A protein surface built from a β-strand beside a helix poses a mixed chemical problem. The strand offers backbone groups that need well-aligned hydrogen-bond partners, while the helix here presents acidic and basic side chains next to nonpolar ones. A nanobody was modelled against such a site on an anti-sigma factor antagonist from Candidatus Glassbacteria, whose sequence below may represent a single domain. All structures were predicted, and every verdict on binding came from computed assessment of their interfaces, with nothing measured.

Target: MTITTHEIDDIAVAEVKGQINFQNTQTLKDLFCELEAKNHKAIVVDLKETEYIDGFGLSVLVNISRNVYKGGGRLSLTSLNRELQRIFSKTKLDRWFDIYETQEEACRSLLKNRSKAAKTA

Starting nanobody: QVQLVESGGGLVQAGGSLRLSCAASRRLSSSYYVAWFRQAPGKEREFVAKINWNGDYITYGDSVKGRFTISRDKGKNTVYLQMDSLKPEDTAVYYCAATDGKRRLDRAEYYDYWGQGTQVTVSS

Modelled complex:
């Protein structure tokens, strides 16, 4: 598994390649530790090149998302392949996560939420 | 302690390519990160890219995403920066830096070890 990150308008984008499983979840935790240190409130996890995720990987991803929301942030997933769509549907996690087809859609949604928050402050 | 030596800089036409190398004086542990920073005259150091020693966690700065590729050779204690589609705005001194910290890895002040830099000049 390889994680590549960059930013778009202060949105942190993490592109995950390969499989998310028991053997490699520490890299996900390291990503998240850095995003917290940088105080990122808007995060996109792009799964376009993610082939598979196991139950341990799902648990870690859920915990990461929960911590982001607790800190006042938002995390979205994008570009799930057919296998990932099946896994998320079977586990009902497709109802729990904000899932978009593309990075552009996810970023658009996150920017809309930021604009609403700024107006109410 | 760790010594870092950059090489591969030079003069290149816009649209061209260069490959920078950063050689570490010893094998680094898996907890280390290596980054490239750059500094144009009169500007502060700008984050370019980072990679962890395992090669499985990579970050690019916005201005270089899609054009630059960071990679490493575990066998030679070396990190590379492949720079493609170079622009005059990429003209700077490029610095290699390393740390085993995990905070703010896009900020120069969190890196413990630094090379002397290599000049990259992109002509119009």
């Amino acid at each position: 598994m390889t994680i590549t990150t960059h930013e778009i308008d202060d949105i942190a984008v993490a592109e995950v390649k390969g499989q998310i499983n028991f053997q490699n979840t520490q890299t996900l935790k390291d990503l998240f530790c850095e995003l917290e240190a940088k105080n990122h409130k808007a995060i996109v996890v792009d799964l376009k090149e993610t082939e598979y995720i196991d139950g341990f990987g799902l648990s870690v991803l859920v915990n990461i998302s929960r911590n982001v929301y607790k800190g006042g942030g938002r995390l979205s997933l994008t570009s799930l392949n057919r296998e990932l769509q099946r896994i998320f549907s079977k586990t009902k996690l497709d109802r729990w996560f904000d899932i978009y087809e593309t990075q552009e859609e996810a970023c658009r949604s996150l920017l809309k939420n930021r604009s609403k928050a700024a107006k109410t402050a | 302690q760790v010594q870092l030596v950059e090489s591969g800089g030079g003069l290149v036409q816009a649209g061209g390519s260069l490959r920078l190398s950063c050689a570490a004086s010893r094998r680094l542990s898996s907890s280390y990160y290596v980054a490239w920073f750059r500094q144009a005259p009169g500007k502060e150091r700008e984050f370019v890219a980072k990679i962890n020693w395992n090669g499985d966690y990579i970050t690019y700065g916005d201005s270089v995403k899609g054009r630059f590729t960071i990679s490493r050779d575990k066998g030679k204690n070396t990190v590379y920066l492949q720079m493609d589609s170079l622009k005059p705005e990429d003209t700077a001194v490029y610095y290699c830096a390393a740390t085993d910290g995990k905070r703010r890895l896009d900020r120069a002040e969190y890196y413990d070890y630094w090379g002397q830099g290599t000049q990259v000049t992109v002509s119009s």

Residues are numbered sequentially along each chain, not by an antibody scheme. In the starting model, nanobody residues D56, I58 and Y60 formed backbone hydrogen bonds with target strand residues I3 and T5. Nanobody Y57 lay between that strand and the helix, while K50 and D106 formed salt bridges with target E34 and K38, respectively. Each substitution was made in the current lead, the best design up to that point, and compared with it.

The first trial, I58→L in CDR2, was predicted to stabilize the complex. Like isoleucine, leucine made backbone hydrogen bonds with target I3 and T5 and packed against T4. The two side chains are isomers that branch at different carbons, so a subtle difference in fit is possible, but the unchanged contacts did not explain the gain. The L58 design became the current lead.

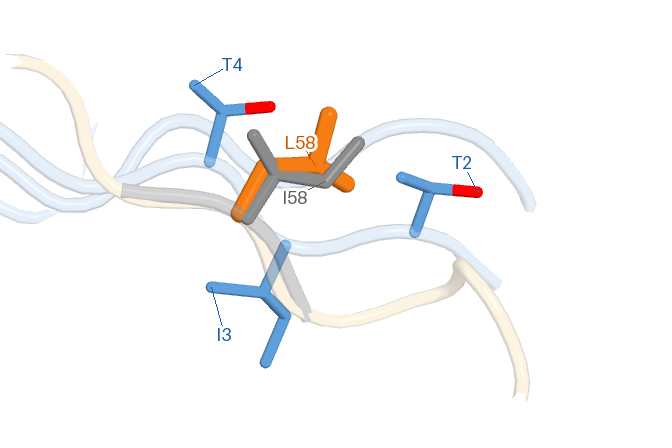
I58→L beside target T2, I3 and T4, with the old side chain in gray, the new one in orange and target residues in blue. These views use one predicted model apiece and draw its polar contacts as dashes; a bond that most other predictions lack is treated as absent in the text.

With D106→Y in CDR3, the predicted effect was strongly negative. The aspartate had rested against target K38 and formed a salt bridge with it, although it also lay near the like charges of target E7 and E34. Tyrosine removes that repulsion, but it gives up the ion pair and adds a large ring. No reliable bound arrangement emerged, suggesting that the lost charge or the added bulk outweighed any relief.

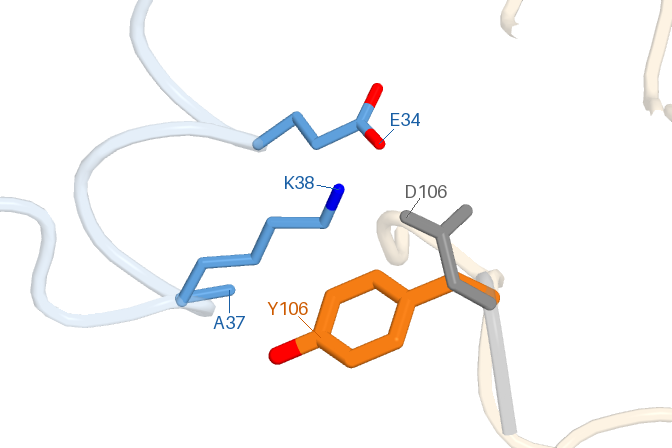
D106→Y with target E34, A37 and K38.

The CDR2 substitution T59→Y ranked far lower than the current lead. Threonine had both hydrogen-bonded to target T5 and packed against it, and the variant could not be placed on the target with confidence. Tyrosine also carries a hydroxyl, but holds it much farther from the backbone, probably too far to serve a partner so close at hand.

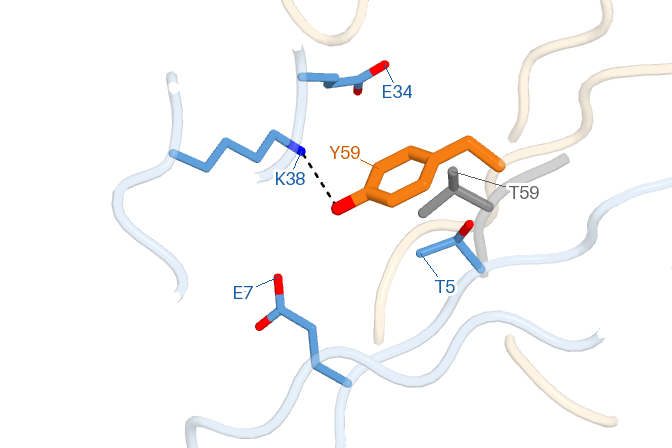
T59→Y with target T5, E7, E34 and K38.

L58→F was predicted to destabilize the complex severely. Leucine had lain against target T4 while its backbone paired with the strand, whereas the phenylalanine variant had no dependable binding geometry. Both residues are hydrophobic, so the difficulty was more likely one of shape: a broad, rigid ring may not fit where the two backbones must stay close.

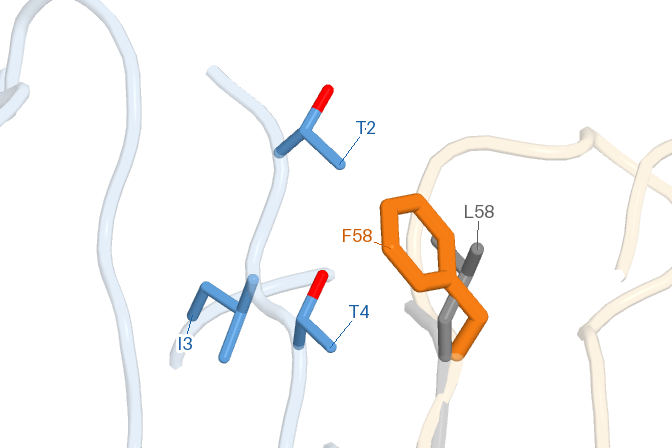
L58→F near target T2, I3 and T4, with the variant superimposed on the earlier design's pose.

The next trial, G55→L in CDR2, underperformed badly in silico. Glycine had only grazed target T2, and with leucine the position of the nanobody became uncertain. Glycine can adopt backbone angles that strain other residues, so it may have shaped the loop leading into the paired strand. Leucine might also simply have lacked room.

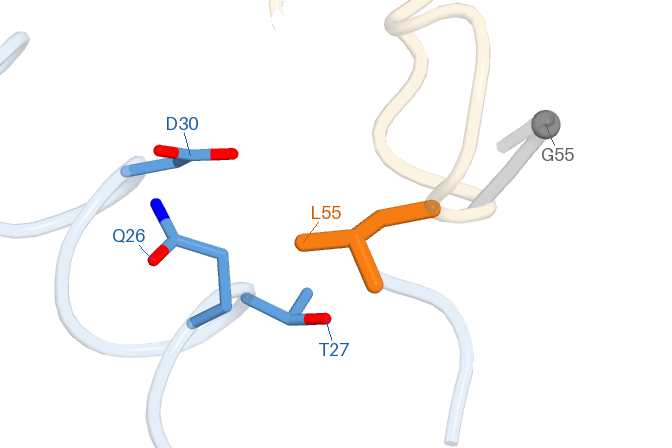
G55→L overlaid on the earlier design's pose, with target Q26, T27 and D30.

Reversing a CDR3 charge with R104→D gave a design that ranked lower. Arginine had packed against target A37, while aspartate lay against K38 without forming a salt bridge. Elsewhere, nanobody Y57 gained contact with target T27, but nanobody D62 came near the like charge of target E7. That repulsion and the loss of the A37 contact may both have contributed, and R104 was retained.

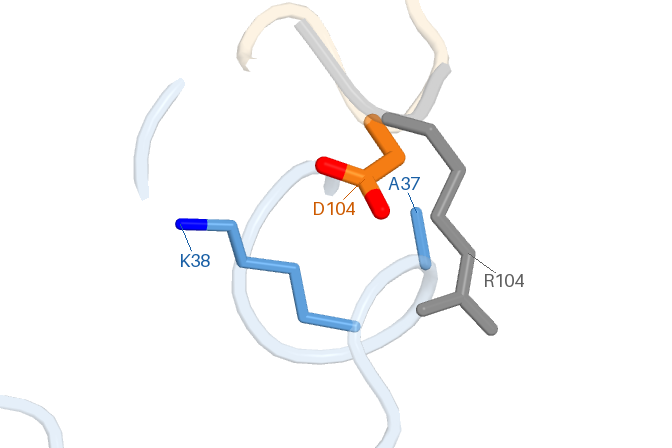
R104→D beside target A37 and K38.

For Y57→Q in CDR2, the predicted effect was large and negative. The tyrosine had bridged both parts of the site, packing against target I3 and T5 on the strand and D30 and L31 on the helix, and hydrogen-bonding to E34. Glutamine can form hydrogen bonds but has no comparable flat, nonpolar face. The variant yielded no trustworthy model of the complex, consistent with the ring acting as an anchor.

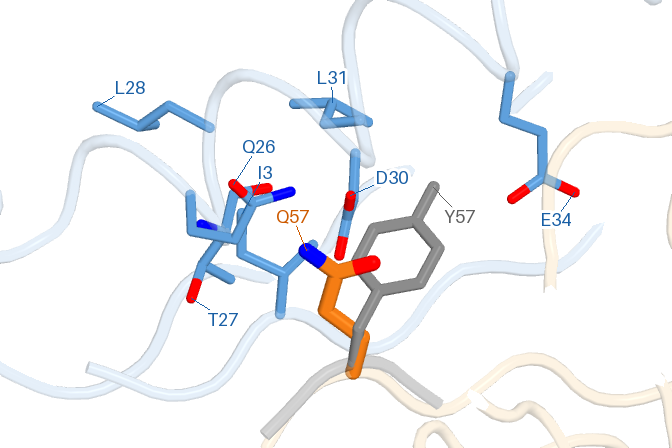
Y57→Q among target I3, T27, D30, L31 and E34, with the variant laid onto the earlier design's pose.

R104→F underperformed the current lead by a wide margin in silico. A hydrophobic ring might seem a reasonable neighbor for target A37, which the arginine had touched, yet no convincing bound orientation was found. Since aspartate had also fallen short, the position may favor arginine's flexible reach or its positive charge, although so modest a contact hardly explained a loss this large.

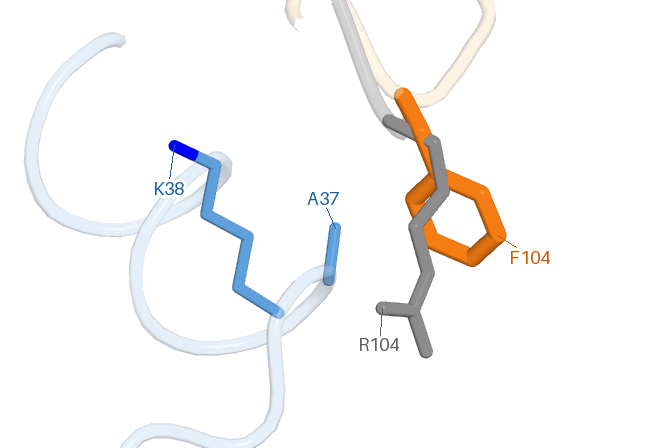
R104→F near target A37 and K38, with the variant superimposed on the earlier design's pose.

Lengthening an acidic side chain with D106→E was predicted to destabilize the complex greatly. Glutamate kept the salt bridge to target K38 and remained near E7 and E34, but no longer packed against K38. Together with the tyrosine trial, this suggested that aspartate's short length mattered, perhaps because it placed the charge well between an attractive partner and repulsive neighbors. Preserving the salt bridge was not enough.

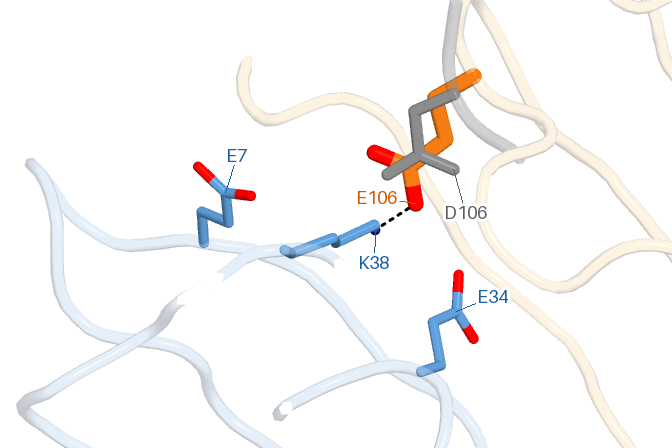
D106→E with target E7, E34 and K38.

L58→K ranked far below the current lead. In place of leucine's packing on target T4 and its backbone bonds to I3 and T5, the prediction offered no well-defined complex. Lysine trades a compact, branched hydrocarbon for a long chain with a charged tip, which plausibly suited the uncharged T4 surface poorly.

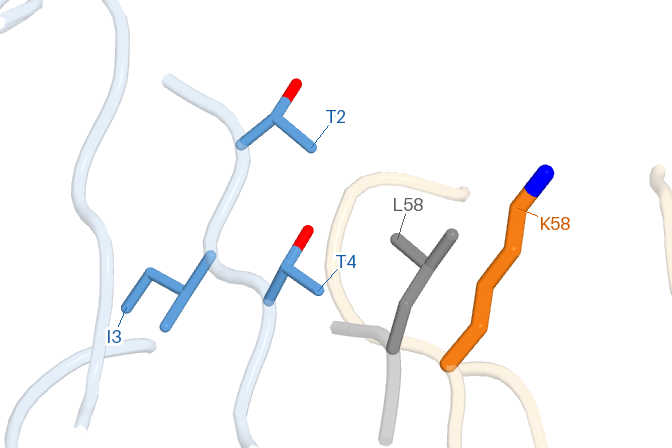
L58→K beside target T2, I3 and T4.

The trial of T59→R had a strongly negative predicted effect. Although the site contains acidic residues that could attract arginine, the variant did not settle into a credible pose. As with tyrosine, a much longer side chain had replaced the small one that packed and hydrogen-bonded with target T5, again pointing to a need for a close fit.

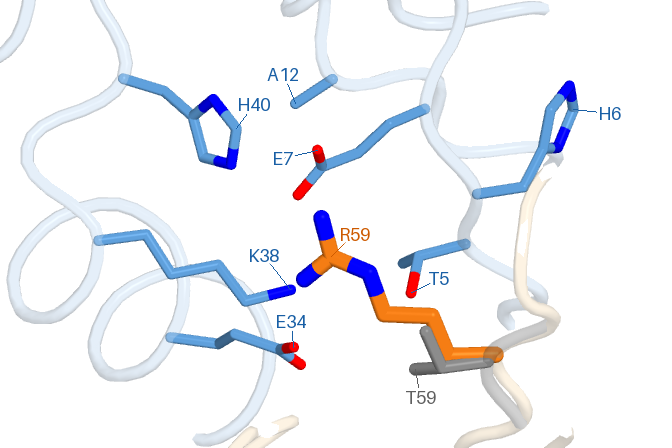
T59→R overlaid on the earlier design's pose, with target residues including T5, E7, E34 and K38.

K50→R, at the start of CDR2, underperformed in silico. Both lysine and arginine formed a salt bridge with target E34, so the contacts did not account for the difference. Arginine's broad guanidinium group may have been harder to accommodate than lysine's small amino group at a glutamate that also bonded to nanobody Y57.

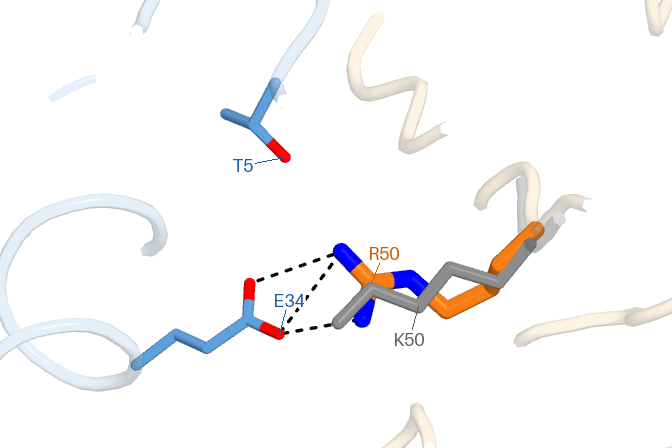
K50→R with target T5 and E34.

The CDR3 substitution R107→S was predicted to destabilize the complex substantially. Arginine had made no persistent contact with the target, yet the serine variant could not be positioned reliably. Direct contacts therefore offered no explanation. R107 may have supported the loop carrying D106 or helped balance the nanobody's charge.

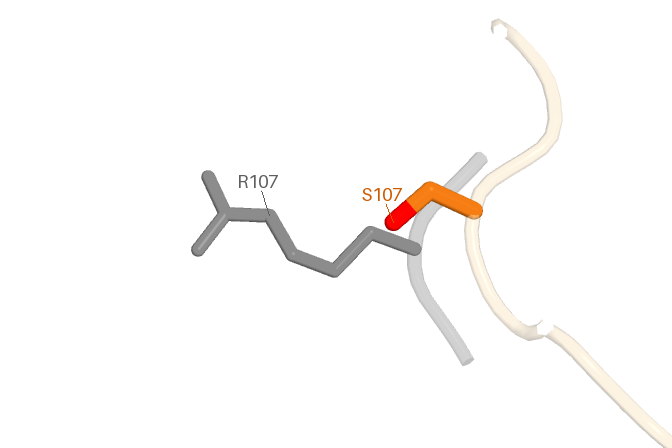
R107→S, with no target residue close enough to be drawn.

N54→R in CDR2 outperformed the current lead by a wide margin in silico. Asparagine had made no steady contact with the target, whereas arginine formed a salt bridge with D30 on the helix. Its length and charge apparently let it engage this carboxylate without displacing the existing strand pairing. The design carrying both R54 and L58 became the current lead.

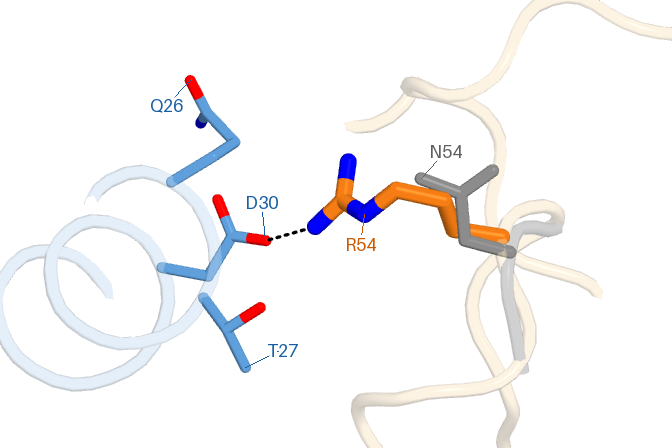
N54→R with target Q26, T27 and D30.

In this new background, T59→K ranked far lower. The threonine had still been packed against and hydrogen-bonded to target T5, and replacing it left the binding mode unresolved. Tyrosine, arginine and lysine differ in chemistry but are all longer than threonine, making excess size or the loss of its short-range hydroxyl the simplest shared explanation.

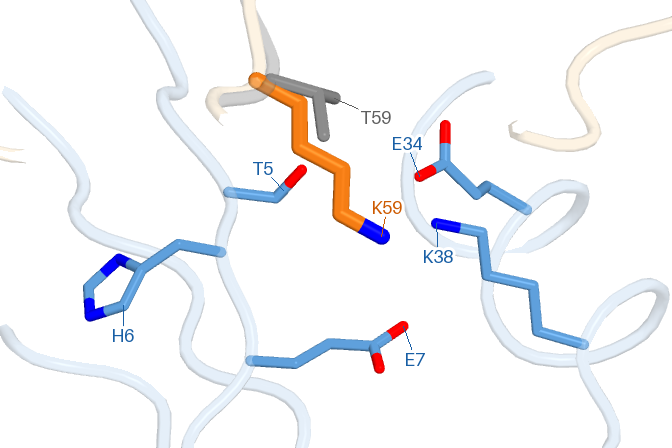
T59→K near target T5, E7, E34 and K38, with the variant laid onto the earlier design's pose.

Although R54→K conserved the positive charge, its predicted effect was sharply negative. The salt bridge to target D30 disappeared, and lysine found no lasting partner. Nanobody Y57 also lost its packing against target D30 and E34. Arginine's longer reach and planar hydrogen-bonding group thus seemed necessary for the ion pair, which may in turn have held the neighboring tyrosine against the helix.

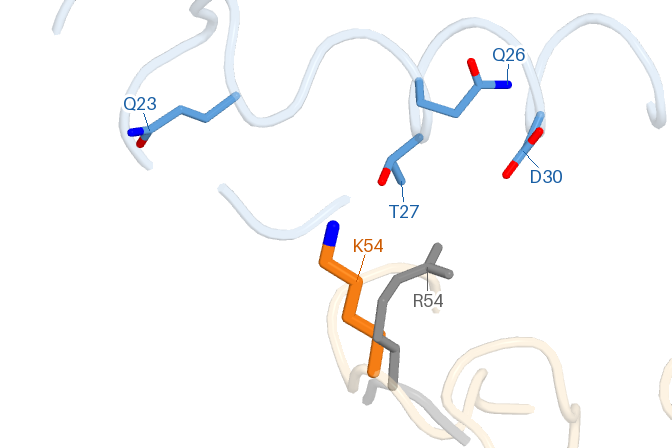
R54→K with target Q23, Q26, T27 and D30.

K50→N was predicted to destabilize the complex severely. Asparagine is short and neutral, so it could not reproduce lysine's salt bridge with target E34, and no reliable pose was obtained. Arginine had kept that bridge and suffered a milder penalty in the earlier background. A reasonable inference is that positive charge mattered most here, with lysine offering the better shape.

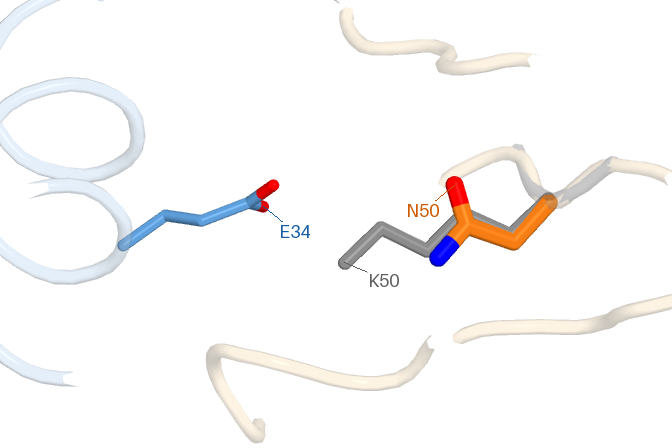
K50→N beside target E34, with the variant superimposed on the earlier design's pose.

L58→V ranked far below the current lead. Valine preserved the backbone hydrogen bonds to target I3 and T5 and still packed on T4, so the contacts left the large loss unexplained. Its smaller side chain may have covered T4 less fully. With isoleucine, phenylalanine and lysine also ranking below leucine, the position appeared sensitive to exact shape as well as hydrophobicity.

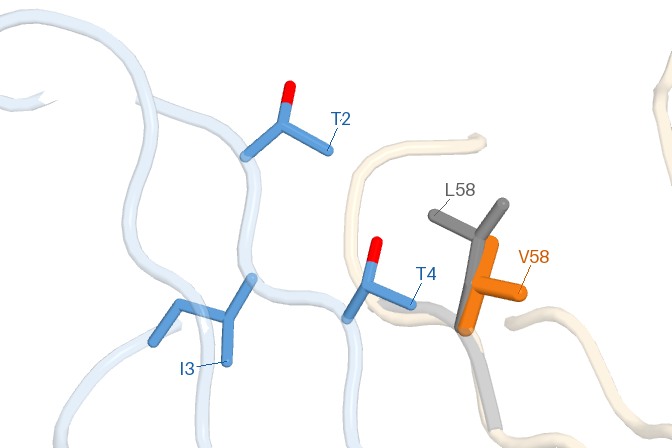
L58→V beside target T2, I3 and T4.

The best design overall carried I58→L and N54→R. It ranked far higher than the starting nanobody, and its interface was predicted with moderate confidence.

Final nanobody: QVQLVESGGGLVQAGGSLRLSCAASRRLSSSYYVAWFRQAPGKEREFVAKINWRGDYLTYGDSVKGRFTISRDKGKNTVYLQMDSLKPEDTAVYYCAATDGKRRLDRAEYYDYWGQGTQVTVSS

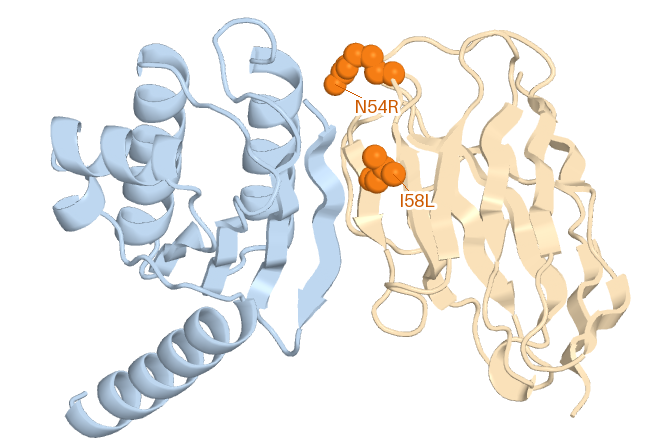
The whole final complex, with the target in pale blue, the nanobody in pale orange and the side chains that differ from the start as orange spheres.

The predictions favored a binder that pairs its backbone with target I3 and T5, as nanobody positions 56, 58 and 60 did. Along this stretch, the preferred side chains were an aromatic tyrosine at 57 spanning strand and helix, leucine at 58 against target T4, and a small, hydroxyl-bearing threonine at 59 against T5. The helix called for complementary charges of particular lengths: arginine at 54 for target D30, lysine at 50 for E34, and aspartate at 106 for K38. Nanobody K65 also touched target H6 and formed a salt bridge with E15 in the final model, although it was never varied.

The predictions disfavored long side chains at nanobody position 59, loss of the ring at 57, and aromatic, charged or smaller replacements at 58. They also argued for keeping G55, R104 and R107, despite their sparse or absent target contacts, and against assuming that residues of the same charge are interchangeable. The largest predicted gain came from giving an unengaged loop position the reach and charge to meet a nearby target carboxylate, while leaving the strand pairing intact.